# Side-chain replacements in a minibinder against a WYL domain-containing protein

The target was a WYL domain-containing protein from the Terrabacteria group.

Target sequence: MDKYIISFEYCSNREHTVFRYIQPLKLIFKSKAWYVYGFCMLRKDYRLFKLTRIEHLKITEEHFTPPDTIPSVDTSIKQEDIITVTLKFDKKMAFRIYDEFPRDSIIEQNDFLFVTTSLPNSNRLYSYILSFGEYVEIIEPQEIRKNIQSQIKKIQEKYQT

Starting binder sequence: NEKKFKKIFEFLFKNMGDYIFDLEQYLKEKSKEERKEIIKELKELFKDNEKIIKYLEKIEKLIQ

Structure prediction before any mutation:
Amino acid sequence: MDKYIISFEYCSNREHTVFRYIQPLKLIFKSKAWYVYGFCMLRKDYRLFKLTRIEHLKITEEHFTPPDTIPSVDTSIKQEDIITVTLKFDKKMAFRIYDEFPRDSIIEQNDFLFVTTSLPNSNRLYSYILSFGEYVEIIEPQEIRKNIQSQIKKIQEKYQT
Amino acid sequence: NEKKFKKIFEFLFKNMGDYIFDLEQYLKEKSKEERKEIIKELKELFKDNEKIIKYLEKIEKLIQ
Repeated sequence: MDKYIISFEYCSNREHTVFRYIQPLKLIFKSKAWYVYGFCMLRKDYRLFKLTRIEHLKITEEHFTPPDTIPSVDTSIKQEDIITVTLKFDKKMAFRIYDEFPRDSIIEQNDFLFVTTSLPNSNRLYSYILSFGEYVEIIEPQEIRKNIQSQIKKIQEKYQT
Repeated sequence: NEKKFKKIFEFLFKNMGDYIFDLEQYLKEKSKEERKEIIKELKELFKDNEKIIKYLEKIEKLIQ
């Protein structure tokens, strides 16, 4: 009956290792990797933690009672790994935008097409956005806008002189 | 990386055995082909751990 809260250091993408306290619920095999699924007490949400990114795993003395219904892993992964972005496109890209996005997600305003869409928050997101070159701007969220700004700065540095 | 994964998995298996029972439930949600593939890969990875192999064989029998 008694389940124990576990603690560990977790290495996320590009971020510093962060100490985590979780109520562990199950082991999940997905995409050729193993994860522990549990309630993250710091974030107050259900999360997956890739086992290869865990350091200094310990069982704490604190007990918890698992919920009667554990939220679906597929729903949690989709919410955690998916981010909603607002993109501003030059109308010169119209053929590509109407081919690649649902029409109800596209708003024409002046010389621009605005798209609000949900995309995986991964390196492929930035590669996709950069494929539009100078004809795209990320409007929201600010975190993603700042990340591409940093990436563009690094690209510019390779062409200095 | 594989060596670190094995250590963490073995730690969880040894100290949180109840959470390994969720592996059985997880595998029941997969197709028979997916189950066989997952179990095969785990047996190869943990072939030197008798306790995990016994557990995997038990799960394999239960979900056939």

All structures and binding effects described here were computed, and none was measured.

## The first helix and the loop that follows it

Mutant 1 combined F9M and L12H in the binder's first helix, where F9 lay against target L27, W34 and L51, and L12 against target L51 and L57. It ranked lower than the starting design, which remained the incumbent. The model could not place it reliably on the target. A polar histidine among leucines and the loss of an aromatic ring were both plausible causes.

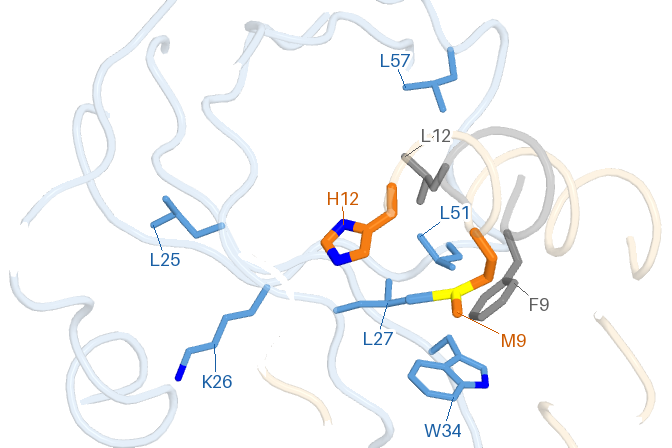
L12H and F9M near target L27, W34, L51 and L57, with old side chains in gray, new ones in orange and target residues in blue. Only one of the repeated predictions is pictured each time, with dashes for its possible hydrogen bonds; only those that persist from model to model count as bonds in the text.

Mutant 2 paired Y19Q, at a loop residue touching target K3 and L25, with L42F, at a third-helix residue touching target W34. The predicted effect was neutral, and neither was kept. Q19 retained only target K3, while F42 still met W34. Either both positions were tolerant or the effects cancelled.

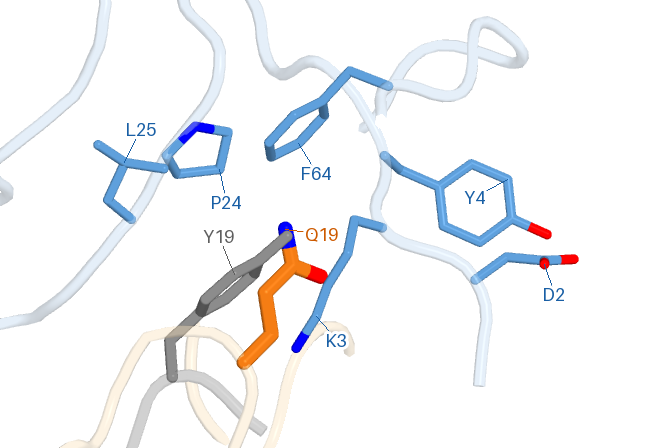
Y19Q beside target K3, P24 and L25.

In mutant 3, F11W enlarged a first-helix ring that rested on target L57 and I59. The design ranked about level with the incumbent and was set aside. W11 also reached target K58, and binder I38 met target W34, but the extra contact brought no evident benefit.

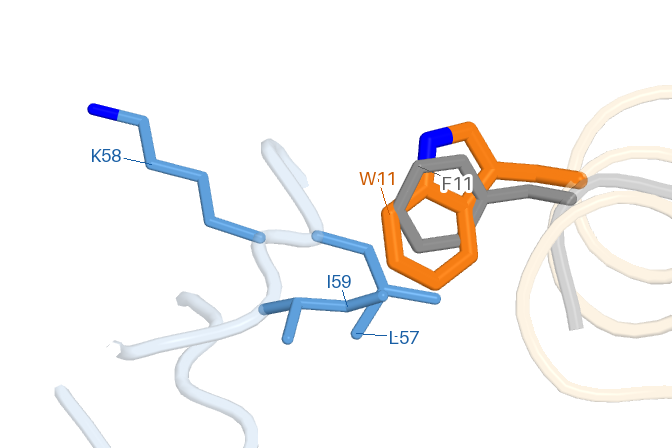
F11W with target L57, K58 and I59.

Mutant 4 carried F9H and N15F, replacing the ring that met target L27, W34 and L51 and an asparagine that touched target I59. By the model, it was less likely to bind, and no dependable binding geometry emerged. Both mutants lacking F9 had now behaved this way, suggesting a need for its nonpolar ring, although each carried a second replacement.

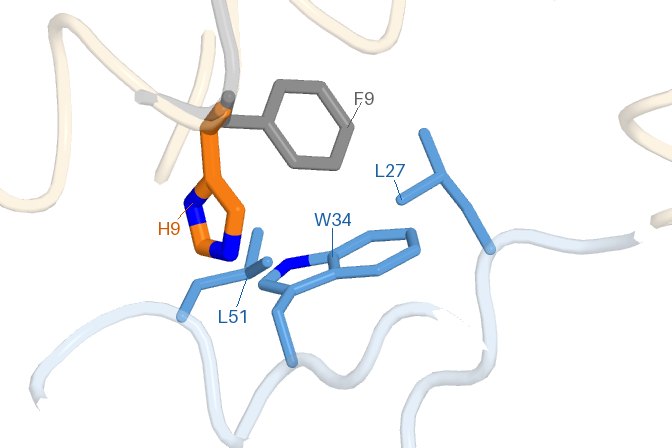
F9H with target L27, W34 and L51.

Mutant 5 joined I8V, at a first-helix residue contacting target L51 and I54, with I20F, at a loop residue contacting only target L27. It ranked far higher and became the incumbent, carrying both replacements forward. V8 kept the same partners. F20 spread across target P24, L25, K26, L27 and V36 and formed a backbone-to-backbone hydrogen bond with L27. Target W34 gained binder I38 as a partner and lost binder F9. The broad ring may have seated the loop against the target strand, but the share due to I8V was not isolated.

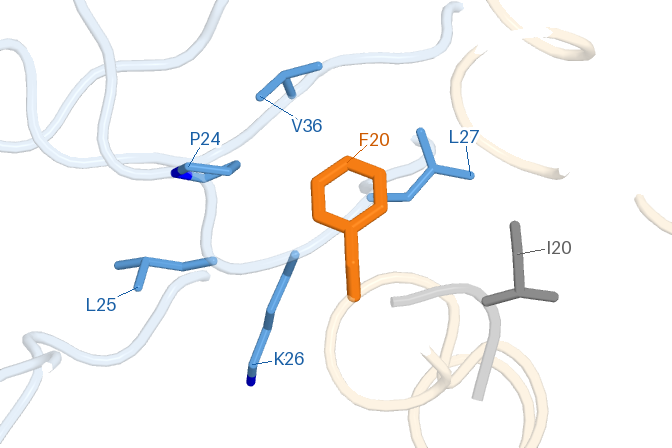
I20F with target P24, L25, K26, L27 and V36, the old binder laid onto the new pose.

## The loop along the target strand

Mutant 6 made two loop replacements, M16F and F21I, where the methionine touched target P24 and the phenylalanine target L27. The pair was computed to be unfavorable and was dropped. F16 added target I6, I21 added target W34, binder F9 regained W34, and binder D22 formed a backbone hydrogen bond with target L27. However, binder K4 and Y26 lost their hydrogen bonds to the backbone of target T52 and F29, respectively, and binder I38 left W34. Local gains may have come at the cost of the fit elsewhere.

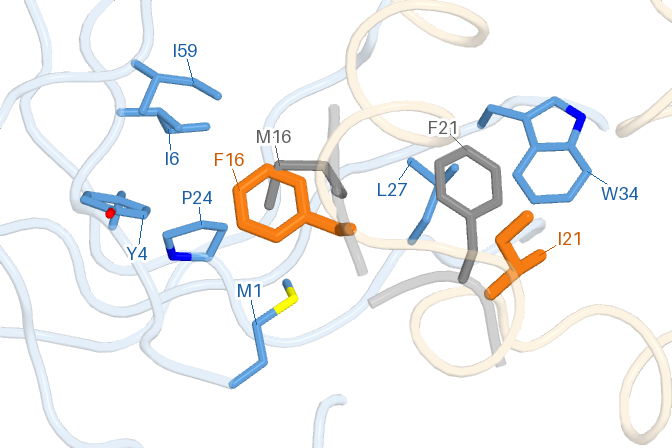
M16F and F21I with target I6, P24, L27 and W34.

Mutant 7 changed only F21K, putting a charged chain in place of the ring against target L27. This was a far poorer predicted binder. K21 found no lasting partner on the target. Binder M16 and Y19 picked up target I6 and P24, respectively, but binder F20 lost P24, F9 lost target L27, and K4 lost its hydrogen bond to target T52. F21 probably both covered a nonpolar surface and helped position the loop.

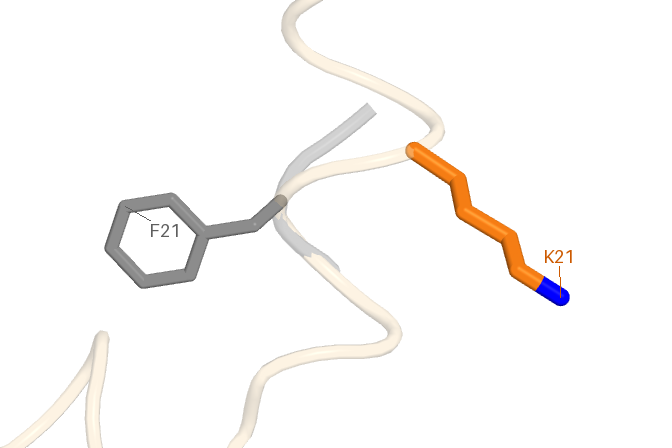
F21K, with the old binder laid onto the new pose and no target residue near enough to be drawn.

In mutant 8, F20L replaced the ring spanning target P24 through L27 and V36. The predicted effect was strongly negative. L20 preserved the backbone hydrogen bond and the contacts with target P24, L25 and K26, but no longer nestled against L27 or V36. This single replacement showed that the incumbent depended on F20, probably because the ring reached nonpolar surface that leucine could not.

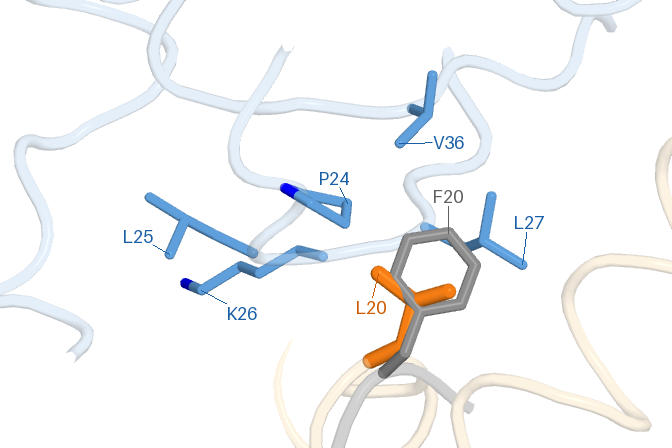
F20L with target P24, L25, K26, L27 and V36.

## The first helix against target L51 and T52

Mutant 9 introduced L12F at the binder leucine lying against target L51 and L57. It ranked far below the incumbent. F12 kept both partners and added target I6, L27 and V36. Binder F9 regained target W34 while I38 lost it, and binder D22 formed a salt bridge with target K26. The longer contact list did not explain the result. One possibility was crowding, since binder F20 already used target L27 and V36.

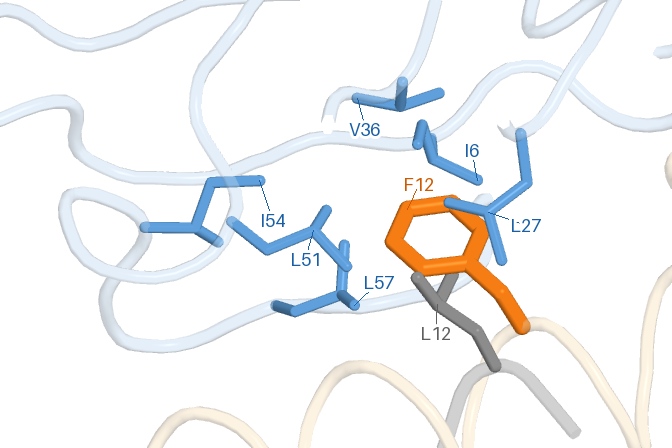
L12F among target I6, L27, V36, L51 and L57.

Mutant 10 carried N1L at the binder's N-terminus, where asparagine only grazed target T52. The replacement was computed to be unfavorable, although L1 made fuller contact with T52. The contacts offered no explanation, but a polar residue may be better suited to the start of a helix.

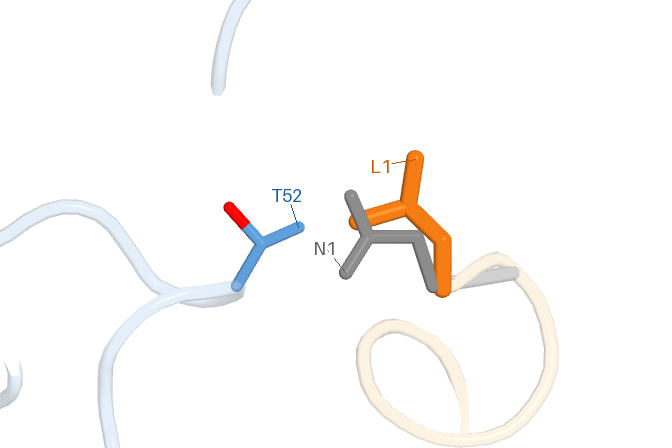
N1L beside target T52.

Mutant 11 combined F5Y, at a first-helix ring contacting target W34, L51 and T52, with E37L, at a third-helix residue with only a glancing contact to target K32. By the model, it was much less likely to bind. Y5 retained the same partners, and L37 had no persistent contact with the target. Burying a hydroxyl group or removing a negative charge near a lysine could each have been costly, and the two were not separated.

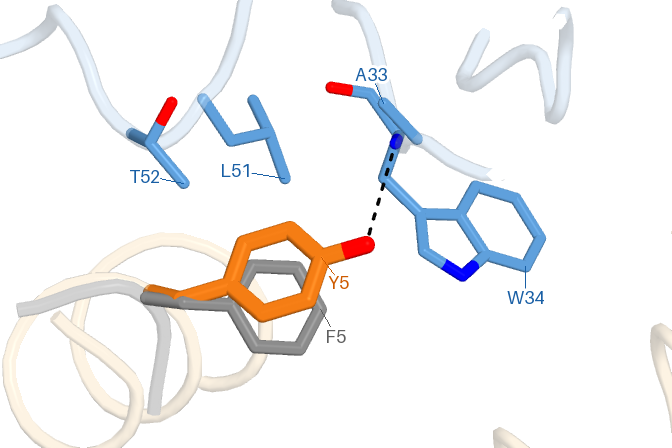
F5Y with target A33, W34, L51 and T52.

## The second helix and the adjoining loop

Mutant 12 combined M16F, at the loop residue touching target P24, with Y26Q in the second helix. Binder Y26 lay against target I28 and F29 and hydrogen-bonded to the F29 backbone. The predicted effect was negligible, so the incumbent stayed. F16 again added target I6. Q26 gave up the packing against target F29 but kept I28 and hydrogen-bonded to the backbone of both L27 and F29. The result could have reflected two neutral changes or two opposing ones.

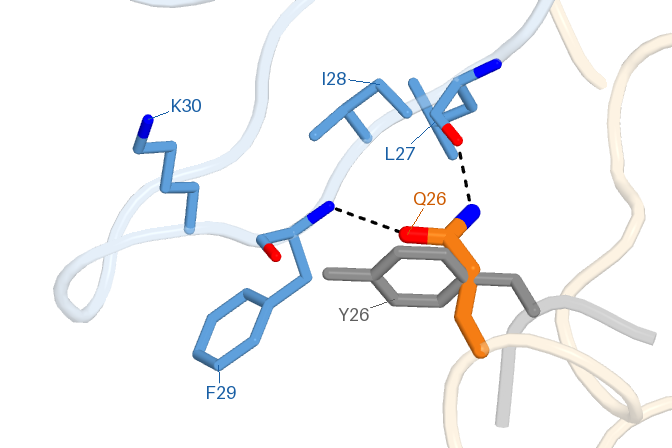
Y26Q with target L27, I28, F29 and K30.

Mutant 13 made Y26Q alone, replacing the same tyrosine beside target I28 and F29 while retaining M16. It was a better predicted binder and became the incumbent. Q26 again touched target I28 and bonded to the backbone of L27 and F29, while binder F9 lost contact with target L27. A glutamine amide can both donate and accept hydrogen bonds, which probably suited the exposed backbone of this strand. The comparison also implied that M16F had offset the benefit in mutant 12.

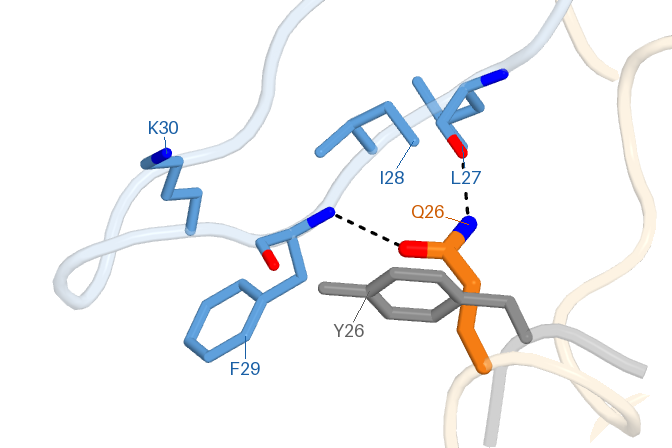
Y26Q alone, beside target L27, I28, F29 and K30.

## The first helix and the helical scaffold behind it

Mutant 14 placed L12F in the Q26 incumbent, where the leucine still contacted target L51 and L57. It ranked lower. F12 added target I6 and V36, and binder F9 regained target W34. As in mutant 9, a ring that touched more of the target apparently fitted the space less well.

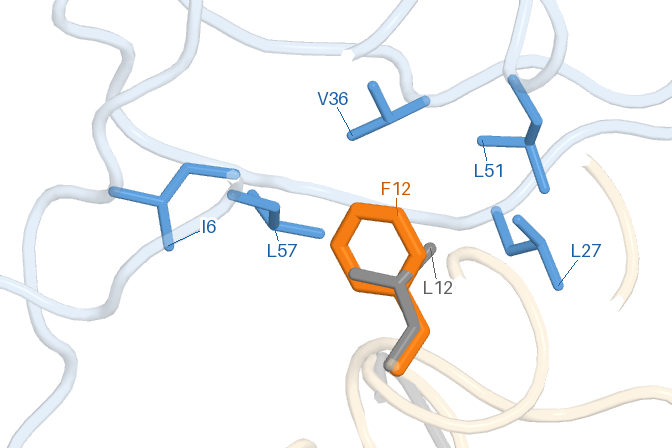
L12F with target I6, L27, V36, L51 and L57.

Mutant 15 paired L12W, at the same leucine against target L51 and L57, with E34F, at a third-helix glutamate that only brushed target F29. The combination was computed to be strongly unfavorable, and its placement on the target was uncertain. Tryptophan may have been too bulky for a site that already disfavored phenylalanine, though E34F could also have contributed.

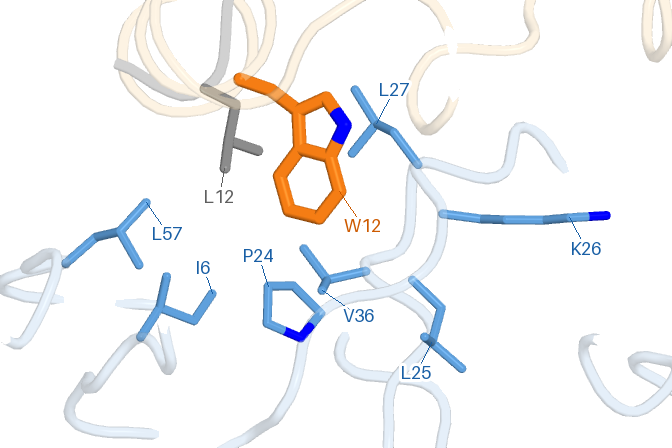
L12W with target I6, P24, L27, V36 and L57.

Mutant 16 combined L12F with K30Y. Besides the leucine on target L51 and L57, this replaced a loop lysine in marginal contact with target F29. The predicted effect was negative. F12 again added target I6 and V36, Y30 lay against F29 and hydrogen-bonded to its backbone, and binder I38 lost target W34. The outcome resembled that of L12F alone, so the new tyrosine contacts provided no evident rescue.

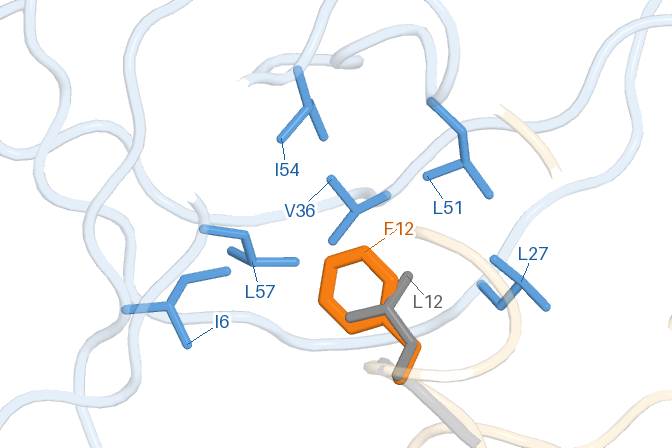
L12F among target I6, V36, L51, I54 and L57.

Mutant 17 carried F46L at a third-helix position with no sustained target contact. Its rank was essentially unchanged, and it was not adopted. L46 also stayed clear of the target, and binder F5 lost contact with target T52. A smaller hydrophobic residue seemed to be tolerated away from the interface.

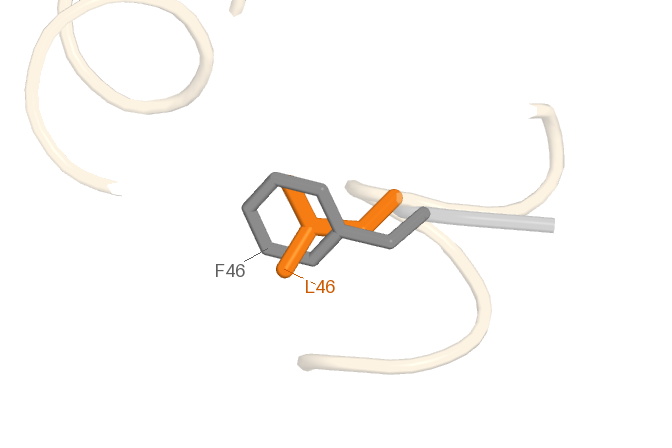
F46L, with no target residue close enough to be drawn.

Mutant 18 brought together L12F and M16F, replacing the residues that touched target L51 and L57 and target P24, respectively. The design ranked far lower than the incumbent. F12 added target I6, L27 and V36, F16 also reached I6, and target W34 gained binder F9 but lost I38. The drop exceeded that for L12F alone in this background, possibly because the two rings competed for space near target I6.

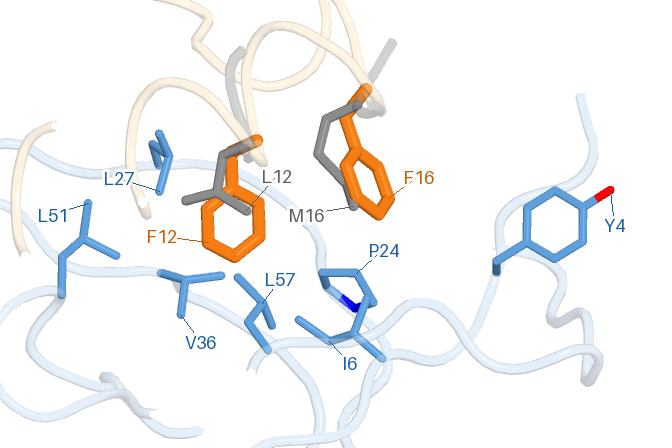
L12F and M16F with target I6, P24, L27, V36, L51 and L57.

## The resulting interface

The best design was mutant 13, which carried I8V, I20F and Y26Q. It ranked far higher than the starting design, and its interface was predicted with confidence.

Final binder sequence: NEKKFKKVFEFLFKNMGDYFFDLEQQLKEKSKEERKEIIKELKELFKDNEKIIKYLEKIEKLIQ

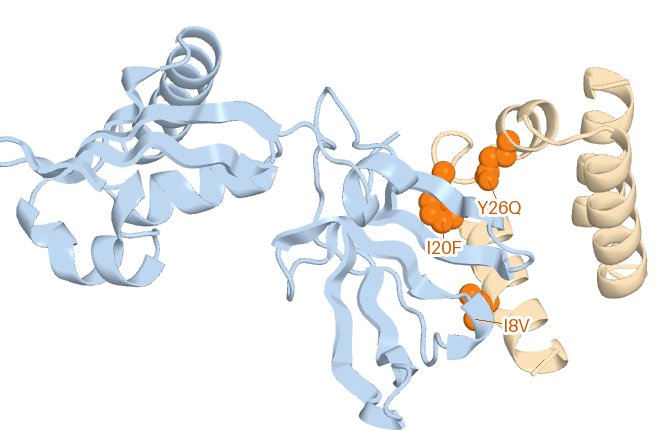
The whole final complex, with the target in pale blue, the binder in pale orange and side chains that differ from the start as orange spheres.

The predictions favored a close-fitting nonpolar face on the binder's first helix, with F5, V8, F9, F11 and L12 covering target W34, L51, T52, I54, L57 and I59. Binder K4 added a salt bridge to target E55, and binder L23, I38 and L42 gathered around target W34. Leucine was the preferred residue among those tried at binder position 12. Designs with polar groups introduced at binder positions 5, 9 or 12 ranked lower, though always alongside a second replacement.

Along the target strand, the model favored phenylalanine at binder position 20, reaching target L27 and V36 while its backbone paired with L27. It also favored keeping binder F21 against L27 and placing glutamine at binder position 26 to hydrogen-bond with the backbone of target L27 and F29.

The changes to avoid, by these predictions, were leucine at binder position 20, lysine at 21, leucine at 1, and aromatic bulk at 12 and probably 16. Extra contacts alone were a poor guide, and the model preferred side chains whose size and polarity matched each site.